# Designing a minibinder for ribosomal RNA small subunit methyltransferase D

Target sequence: MKNQLRIIGGEWKRRQLAFASIEGLRPTPDRVRETLFNWLMWDVQNSKVLDLCAGSGALAFEALTRGAAQVVMIEPNRTQAEFLQQNLELLRVTKAQAQLKVSTAQQALNSLKGQFDLVFLDPPYSLDLWEELSHLSDPLIAENALIYVEADRDLNTLKLPNNWQKIKDTKAGTVRAGLYRKTTA

Starting binder: MSENERVKQGVVASLREFVARNPGATEKDIRAEVSRLNRELRREGVPDDVLPDIMTEAYLRFMAELGLQ

The predicted pose of the binder on its target:
């Protein structure tokens, strides 16, 4: 079986995209991704999106299909990045609509500028990157922006910035997912 | 009338005004305007736990209103 993700809604509804078979990679359950984009029903269109750990691109491509104005995807794994680039070309996504940064999130965040309206923080669970990446990315996140956080543990243990207020959460098996808003603190 | 209903009625009124100013507006244009209003209301402090439902219900109410034409 090929590793494929299914686009749930938007312009590319039901398209399937290939992604790299990486040991230990567990894609976000379809139910969780569907729930997230229901929460975001009116927030994705015309947004500037940052996907800190793009992985298969499940979240980034879903944002694009639903009308995000710009998506920045960060992915350090070269094989996964090649699939991401191929999928961007397959879908005819322009460089104005999406940028792929093949680097660690820490390195990419040093060079990024501007303010993002919607942020995906879904790092590989074993790397324990939530605290570091949330604090490094916070200066690039607009006031009142929405941040999706996914983990394998209680979200309250992740030591996220104090100005990120959790507004929704859900769980599926061992997956814990939350939507946060950056407040003006 | 509840505060949530008041906000919803305001959104419907804004959509009526939008279509009046933009008589060729498509459903896609209306959804884009709903998204714009959603961002404004979030910025103005409408509670996060109710805003998505308010916007969806207002959109559906307005589209039903148009569909009767």
């Amino acid at each position: 079986m090929k590793n494929q993700l299914r686009i749930i809604g938007g312009e590319w509804k039901r398209r399937q995209l290939a992604f790299a078979s990486i040991e230990g990679l567990r894609p976000t359950p379809d139910r969780v991704r569907e729930t997230l984009f229901n929460w975001l029903m009116w927030d994705v269109q015309n947004s500037k999106v940052l996907d800190l750990c793009a992985g298969s691109g499940a979240l980034a491509f879903e944002a694009l299909t639903r009308g995000a104005a710009q998506v920045v995807m960060i992915e350090p794994n070269r094989t996964q990045a090649e699939f991401l680039q191929q999928n961007l070309e397959l879908l005819r996504v322009t460089k104005a609509q999406a940028q792929l940064k093949v680097s660690t999130a820490q390195q990419a965040l040093n060079s990024l500028k501007g303010q993002f309206d919607l942020v995906f923080l879904d790092p590989p669970y074993s790397l324990d990157l939530w605290e570091e990446l949330s604090h490094l990315s916070d200066p690039l996140i607009a006031e009142n922006a929405l941040i999706y956080v996914e983990a394998d543990r209680d979200l309250n243990t992740l030591k996220l910035p104090n100005n990120w207020q959790k507004i929704k959460d859900t769980k599926a098996g061992t997956v814990r997912a939350g939507l946060y808003r950056k407040t003006t603190a | 009338m509840s505060e949530n209903e008041r906000v919803k009625q305001g959104v419907v009124a804004s959509l009526r005004e939008f279509v009046a100013r933009n008589p060729g507006a498509t459903e896609k244009d209306i959804r884009a305007e709903v998204s714009r209003l959603n961002r404004e209301l979030r910025r103005e402090g409408v509670p996060d736990d109710v805003l998505p439902d308010i916007m969806t219900e207002a959109y559906l109410r307005f589209m039903a209103e148009l569909g009767l034409q």

Every structure and outcome here comes from a model's prediction, not from an experiment.

## The binder's second helix

Problem: If we introduce N38->A into the starting binder, our first template, should we expect it to improve?

Solution: No, expect a large decline. Binder N38, in helix 2, rests against target W42 and hydrogen-bonds to that residue's backbone and to target D43. Alanine has no amide to make those bonds and little bulk to pack with, which may be why the candidate has no reliable placement on the target.

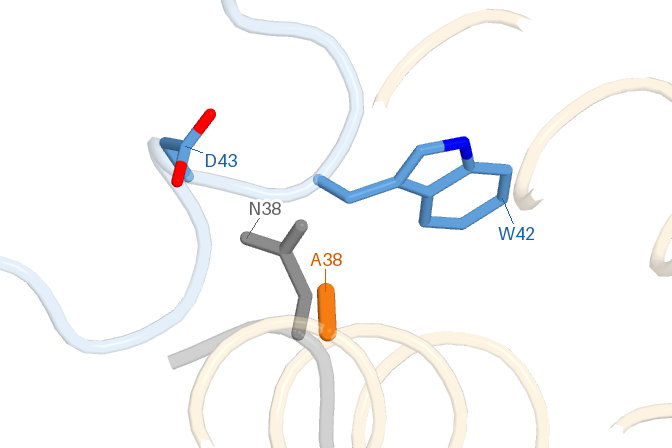
N38->A beside target W42 and D43, with the old side chain gray, the new one orange and target residues blue. In every panel, a dashed line is a polar contact in that particular model; the text follows the consensus of the predictions, so the two can differ.

Problem: Is N38->E/R39->H/R42->K good or bad news for binding?

Solution: Very bad news, by prediction. In the template, binder R39 hydrogen-bonds to the backbone of target Q45, while binder R42 forms a salt bridge with target D43 and lies against L146 and R181. The candidate finds no dependable pose. Glutamate at 38 could repel target D43, but the edits arrive together, so none can be singled out.

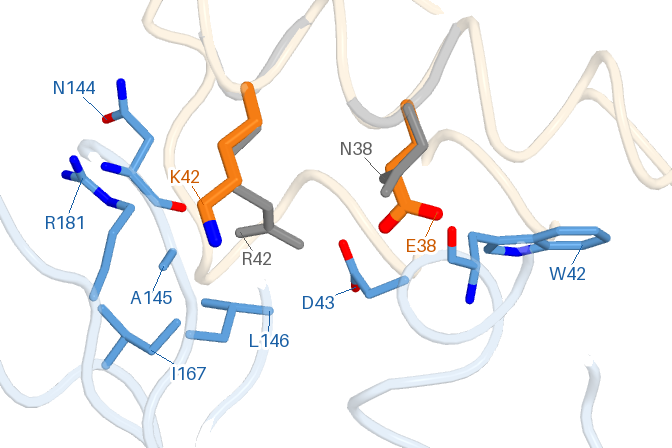
R42->K and N38->E laid onto the template's pose, near target W42, D43, L146 and R181.

Problem: Is R31->M/N38->D/R42->K expected to enhance or reduce affinity?

Solution: It is expected to reduce it sharply, and no trustworthy complex emerges. Binder R31, also in helix 2, packs against target W42, as methionine plausibly could. Aspartate keeps the shape of N38 but trades a hydrogen-bond donor for a negative charge near target D43, and lysine lacks the broad, flat tip of arginine. Any of these edits may contribute.

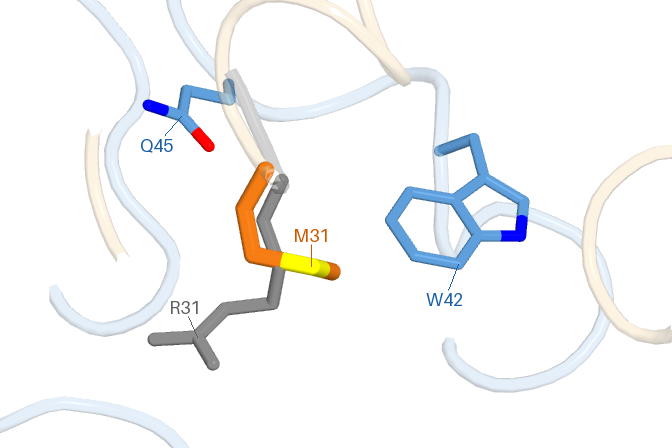
R31->M laid onto the template's pose, near target W42 and Q45.

Problem: If the template acquires N38->S, which way would binding move?

Solution: Downward, the prediction says, though less steeply than with alanine. Binder S38 only grazes target W42 and D43, and binder R42 loses its contact with target L146. Serine is polar but apparently too short to stand in for the asparagine amide.

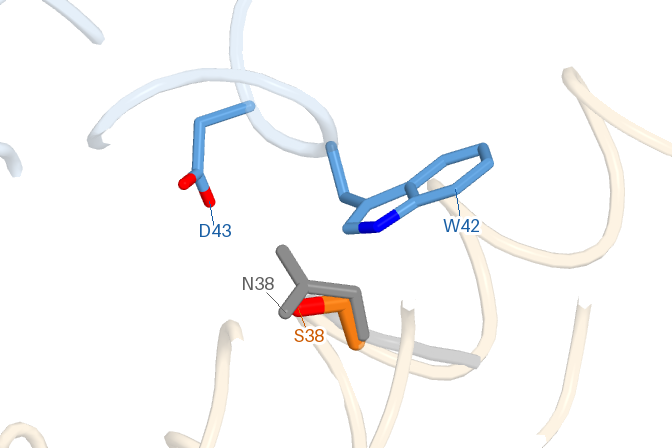
N38->S beside target W42 and D43.

Problem: Does R42->W do anything to binding?

Solution: Yes, it greatly weakens predicted binding, leaving the pose uncertain. Tryptophan at binder position 42 cannot keep the salt bridge to target D43, and its rigid rings may fit poorly where the flexible arginine lies along target L146 and R181.

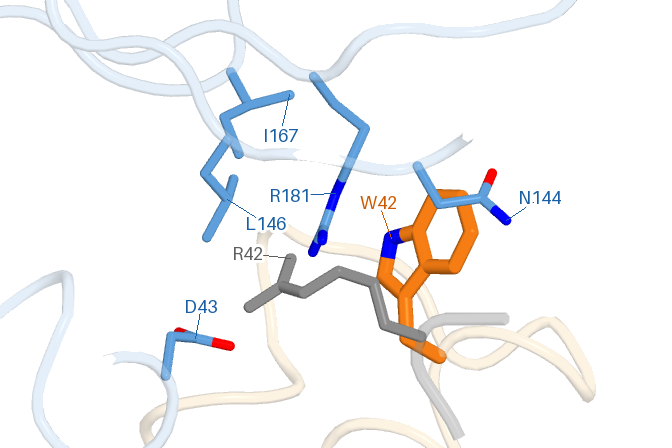
R42->W near target D43, L146, I167 and R181.

Problem: If we introduce R31->V/N38->I/R42->H, should we expect the binder to improve?

Solution: No, expect a steep decline, with no convincing pose. Valine has less reach toward target W42, isoleucine cannot supply the side-chain hydrogen bonds of binder N38, and the mostly neutral histidine is a poor partner for target D43. Their separate effects are unknown, and the starting binder remains the template.

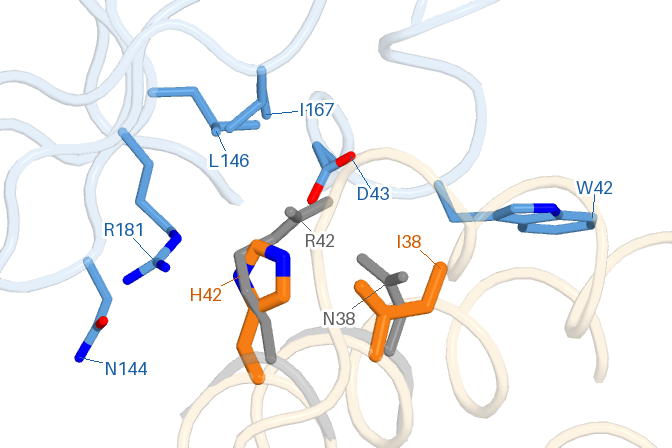
R42->H and N38->I laid onto the template's pose, near target W42, D43, L146 and R181.

## Around target W42 and Q45

Problem: Is T56->L good or bad news for binding?

Solution: Bad news: predicted binding falls. Binder T56, in helix 3, hydrogen-bonds to target W42. Leucine removes the hydroxyl, and the candidate cannot be placed with confidence. In this template, extra hydrophobic bulk does not seem to repay the lost bond.

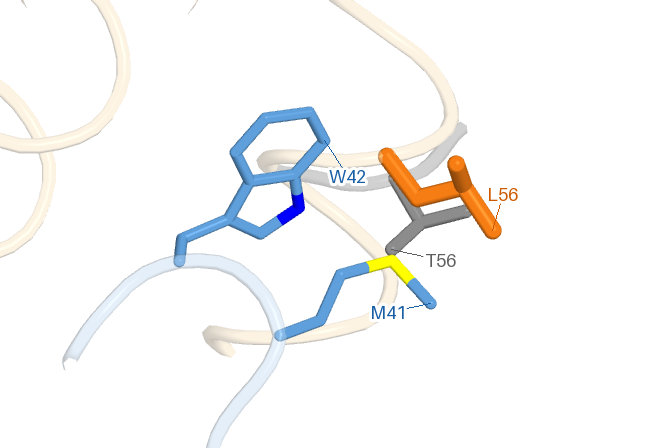
T56->L beside target M41 and W42.

Problem: Is R31->F expected to enhance or reduce affinity?

Solution: It is expected to enhance it. Binder R31 packs only on target W42, whereas F31 lies against both M41 and W42. An aromatic ring probably suits these hydrophobic neighbours better than a charged chain does. The template now carries F31.

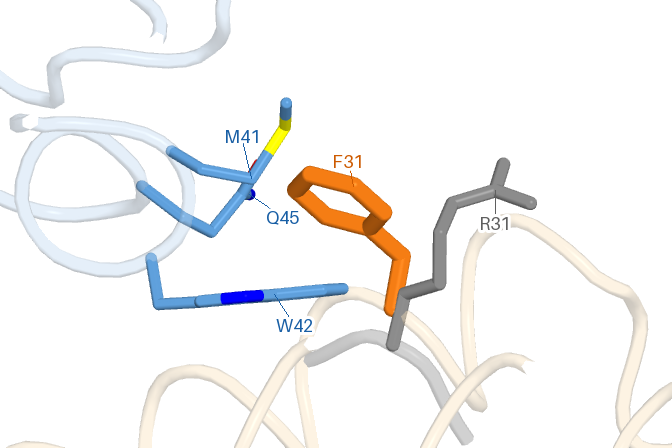
R31->F near target M41, W42 and Q45.

Problem: If the template acquires T56->F, which way would binding move?

Solution: Far downward, most likely, with no reliable pose predicted. Like leucine, phenylalanine gives up the hydrogen bond from binder T56 to target W42. With the rest of the binder as it stands, the ring apparently finds no packing to compensate.

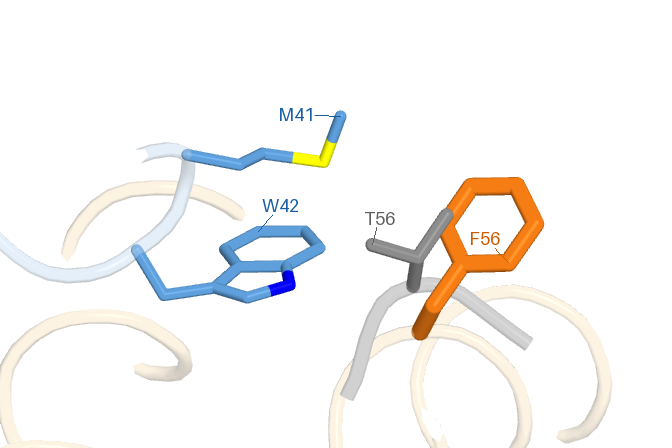
T56->F beside target M41 and W42.

Problem: Does R39->V do anything to binding?

Solution: Yes, it weakens predicted binding greatly. Binder R39 reaches from helix 2 to the backbone of Q45, in a target loop, while V39 makes no lasting contact with the target. Length and a hydrogen-bond donor seem to matter here, and valine's branching is also less favourable in a helix.

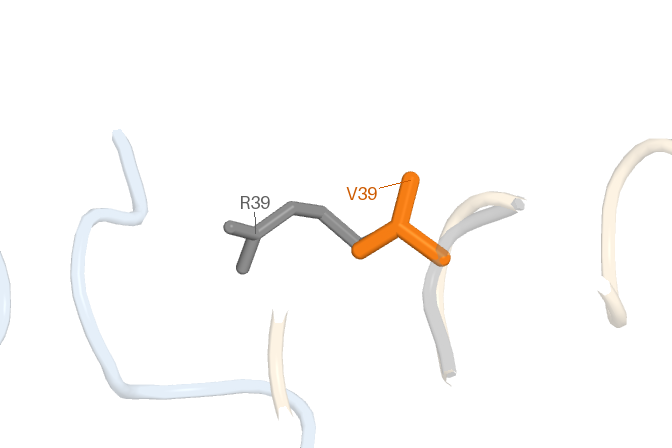
R39->V with the old binder laid onto the new pose, and no target residue close enough to draw.

## Across the second and third helices

Problem: If we introduce F31->W/R39->K/D48->E, should we expect the binder to improve?

Solution: No, expect a large decline and an unresolved pose. Binder D48, in helix 3, lies against target I167 and R181 and forms a salt bridge with the latter. Each edit keeps its residue's broad character, whether aromatic, positive or negative. Altered size or reach may upset the fit, but the contacts do not reveal the cause.

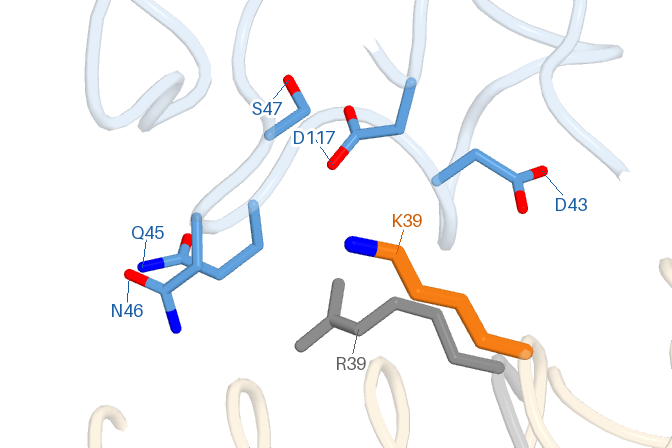
R39->K near target D43, Q45, N46 and D117.

Problem: Is V34->Q/R39->E/D48->I good or bad news for binding?

Solution: Very bad news for predicted binding, and no dependable complex forms in the model. Glutamine puts a polar group where binder V34 packs on target W42. Glutamate cannot donate the hydrogen bond that binder R39 gives to target Q45, and isoleucine forfeits the salt bridge to target R181. The blame cannot be divided among them.

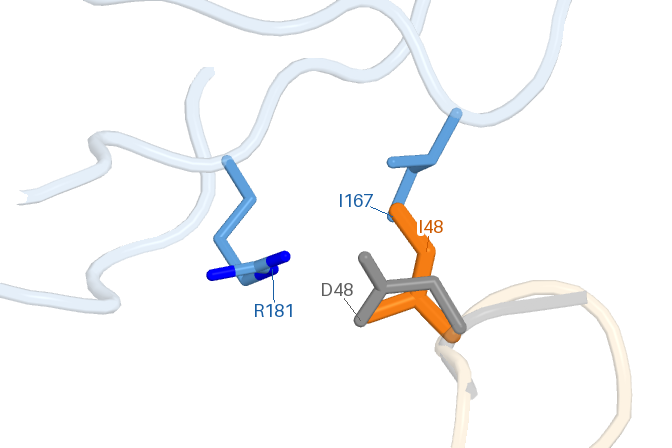
D48->I laid onto the template's pose, near target I167 and R181.

Problem: Is P52->N expected to enhance or reduce affinity?

Solution: It is expected to enhance it greatly. Binder P52, in helix 3, only brushes target W39 and W42. N52 instead hydrogen-bonds to the backbone of the target's own N38. That bond may help, and replacing the rigid proline may also let the helix settle more comfortably. N52 joins F31 in the template.

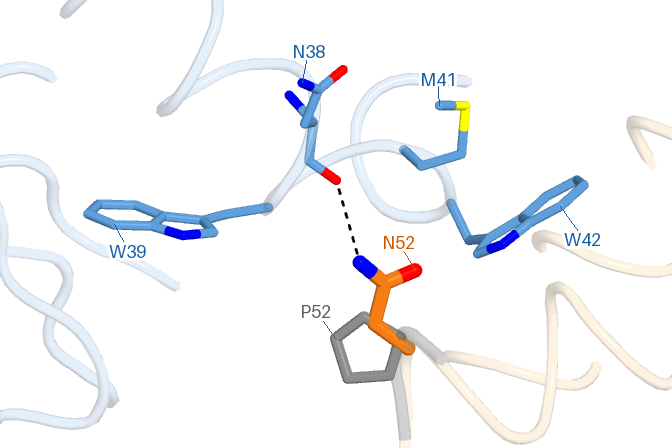
P52->N near target N38, W39, M41 and W42.

Problem: If the template acquires F31->I/N38->G/N52->G, which way would binding move?

Solution: Steeply downward in the prediction, with no credible pose. Isoleucine replaces the binder ring that rests on target W42. The glycines remove the amides with which binder N38 and N52 engage the target, and may loosen their helices too. The result agrees with the earlier edits at 38 but does not isolate a cause.

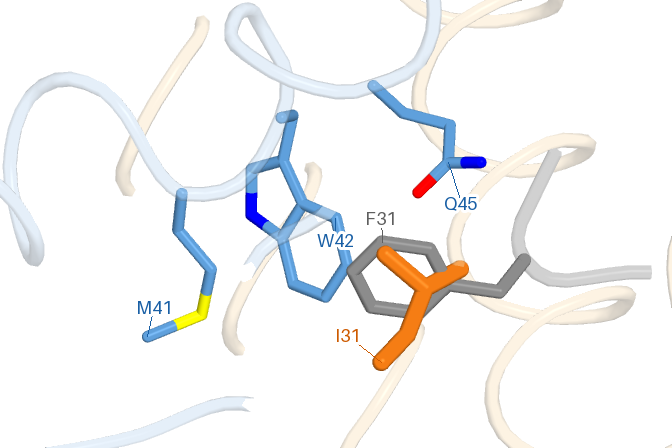
F31->I near target M41, W42 and Q45.

Problem: Does D48->F/L51->R/T56->F do anything to binding?

Solution: Yes, it strengthens predicted binding, and all three edits enter the template. Binder F48 trades the salt bridge with target R181 for broad packing against target W39, L146, I167, K168 and L179, a largely hydrophobic patch. Binder L51 has no persistent target contact, but R51 forms a salt bridge with target D43. Binder F56 replaces a hydrogen bond with packing on target M41 and W42.

Other contacts shift too. Binder R42 leaves target D43 and R181, forming a salt bridge with D117 and a backbone hydrogen bond to N144, while binder N52 loses its bond to target N38. No single edit can take the credit. T56->F alone fares badly in an earlier template, so its effect probably depends on its surroundings, which now include N52, F48 and R51.

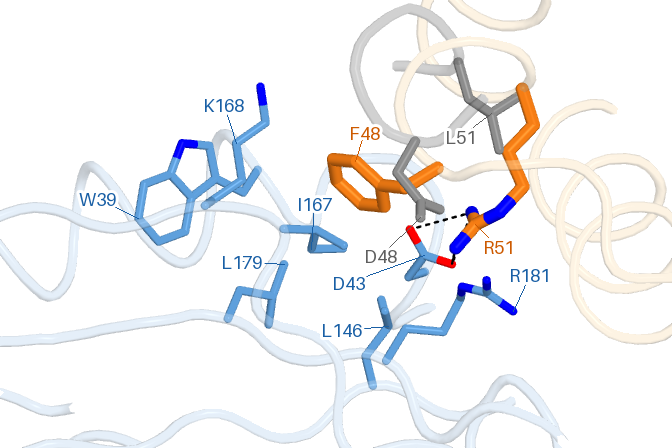
D48->F and L51->R near target W39, D43, L146, I167, K168 and L179.

## What this target wants

The best design carries R31->F/D48->F/L51->R/P52->N/T56->F. Its interface is modelled with confidence, and it is predicted to bind far better than the starting binder.

Final binder: MSENERVKQGVVASLREFVARNPGATEKDIFAEVSRLNRELRREGVPFDVRNDIMFEAYLRFMAELGLQ

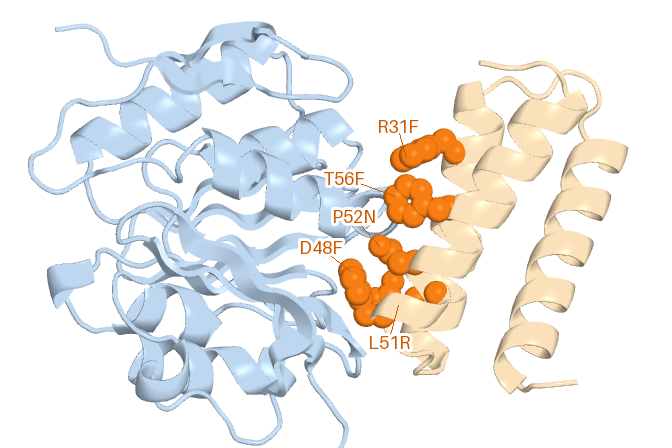
The whole final complex, with the target pale blue, the binder pale orange and the side chains that differ from the start as orange spheres.

The predictions favor a hydrophobic, largely aromatic cover over target W42, supplied by binder F31, V34, M55, F56 and Y59, with F31 and F56 also reaching target M41. Binder F48 covers the patch around target L146 and I167. The rings at 48 and 56 are supported only in combination with R51, on a template containing N52.

Around this packing, they favor well-placed polar groups. Binder position 38 wants asparagine for target D43 and the W42 backbone, and 39 wants arginine for the target Q45 backbone. Asparagine is much preferred to proline at 52, even though its hydrogen bond does not persist. Opposite charges complete the interface: binder R51 meets target D43, binder R42 and R43 meet target D117, and binder D49 meets target K168, though binder positions 43 and 49 are never varied.

The predictions argue against shrinking binder N38, putting valine at 39 or tryptophan at 42, and making 56 hydrophobic without accompanying changes in helix 3. Even chemically conservative edits, made together, can cost the binder its predicted pose.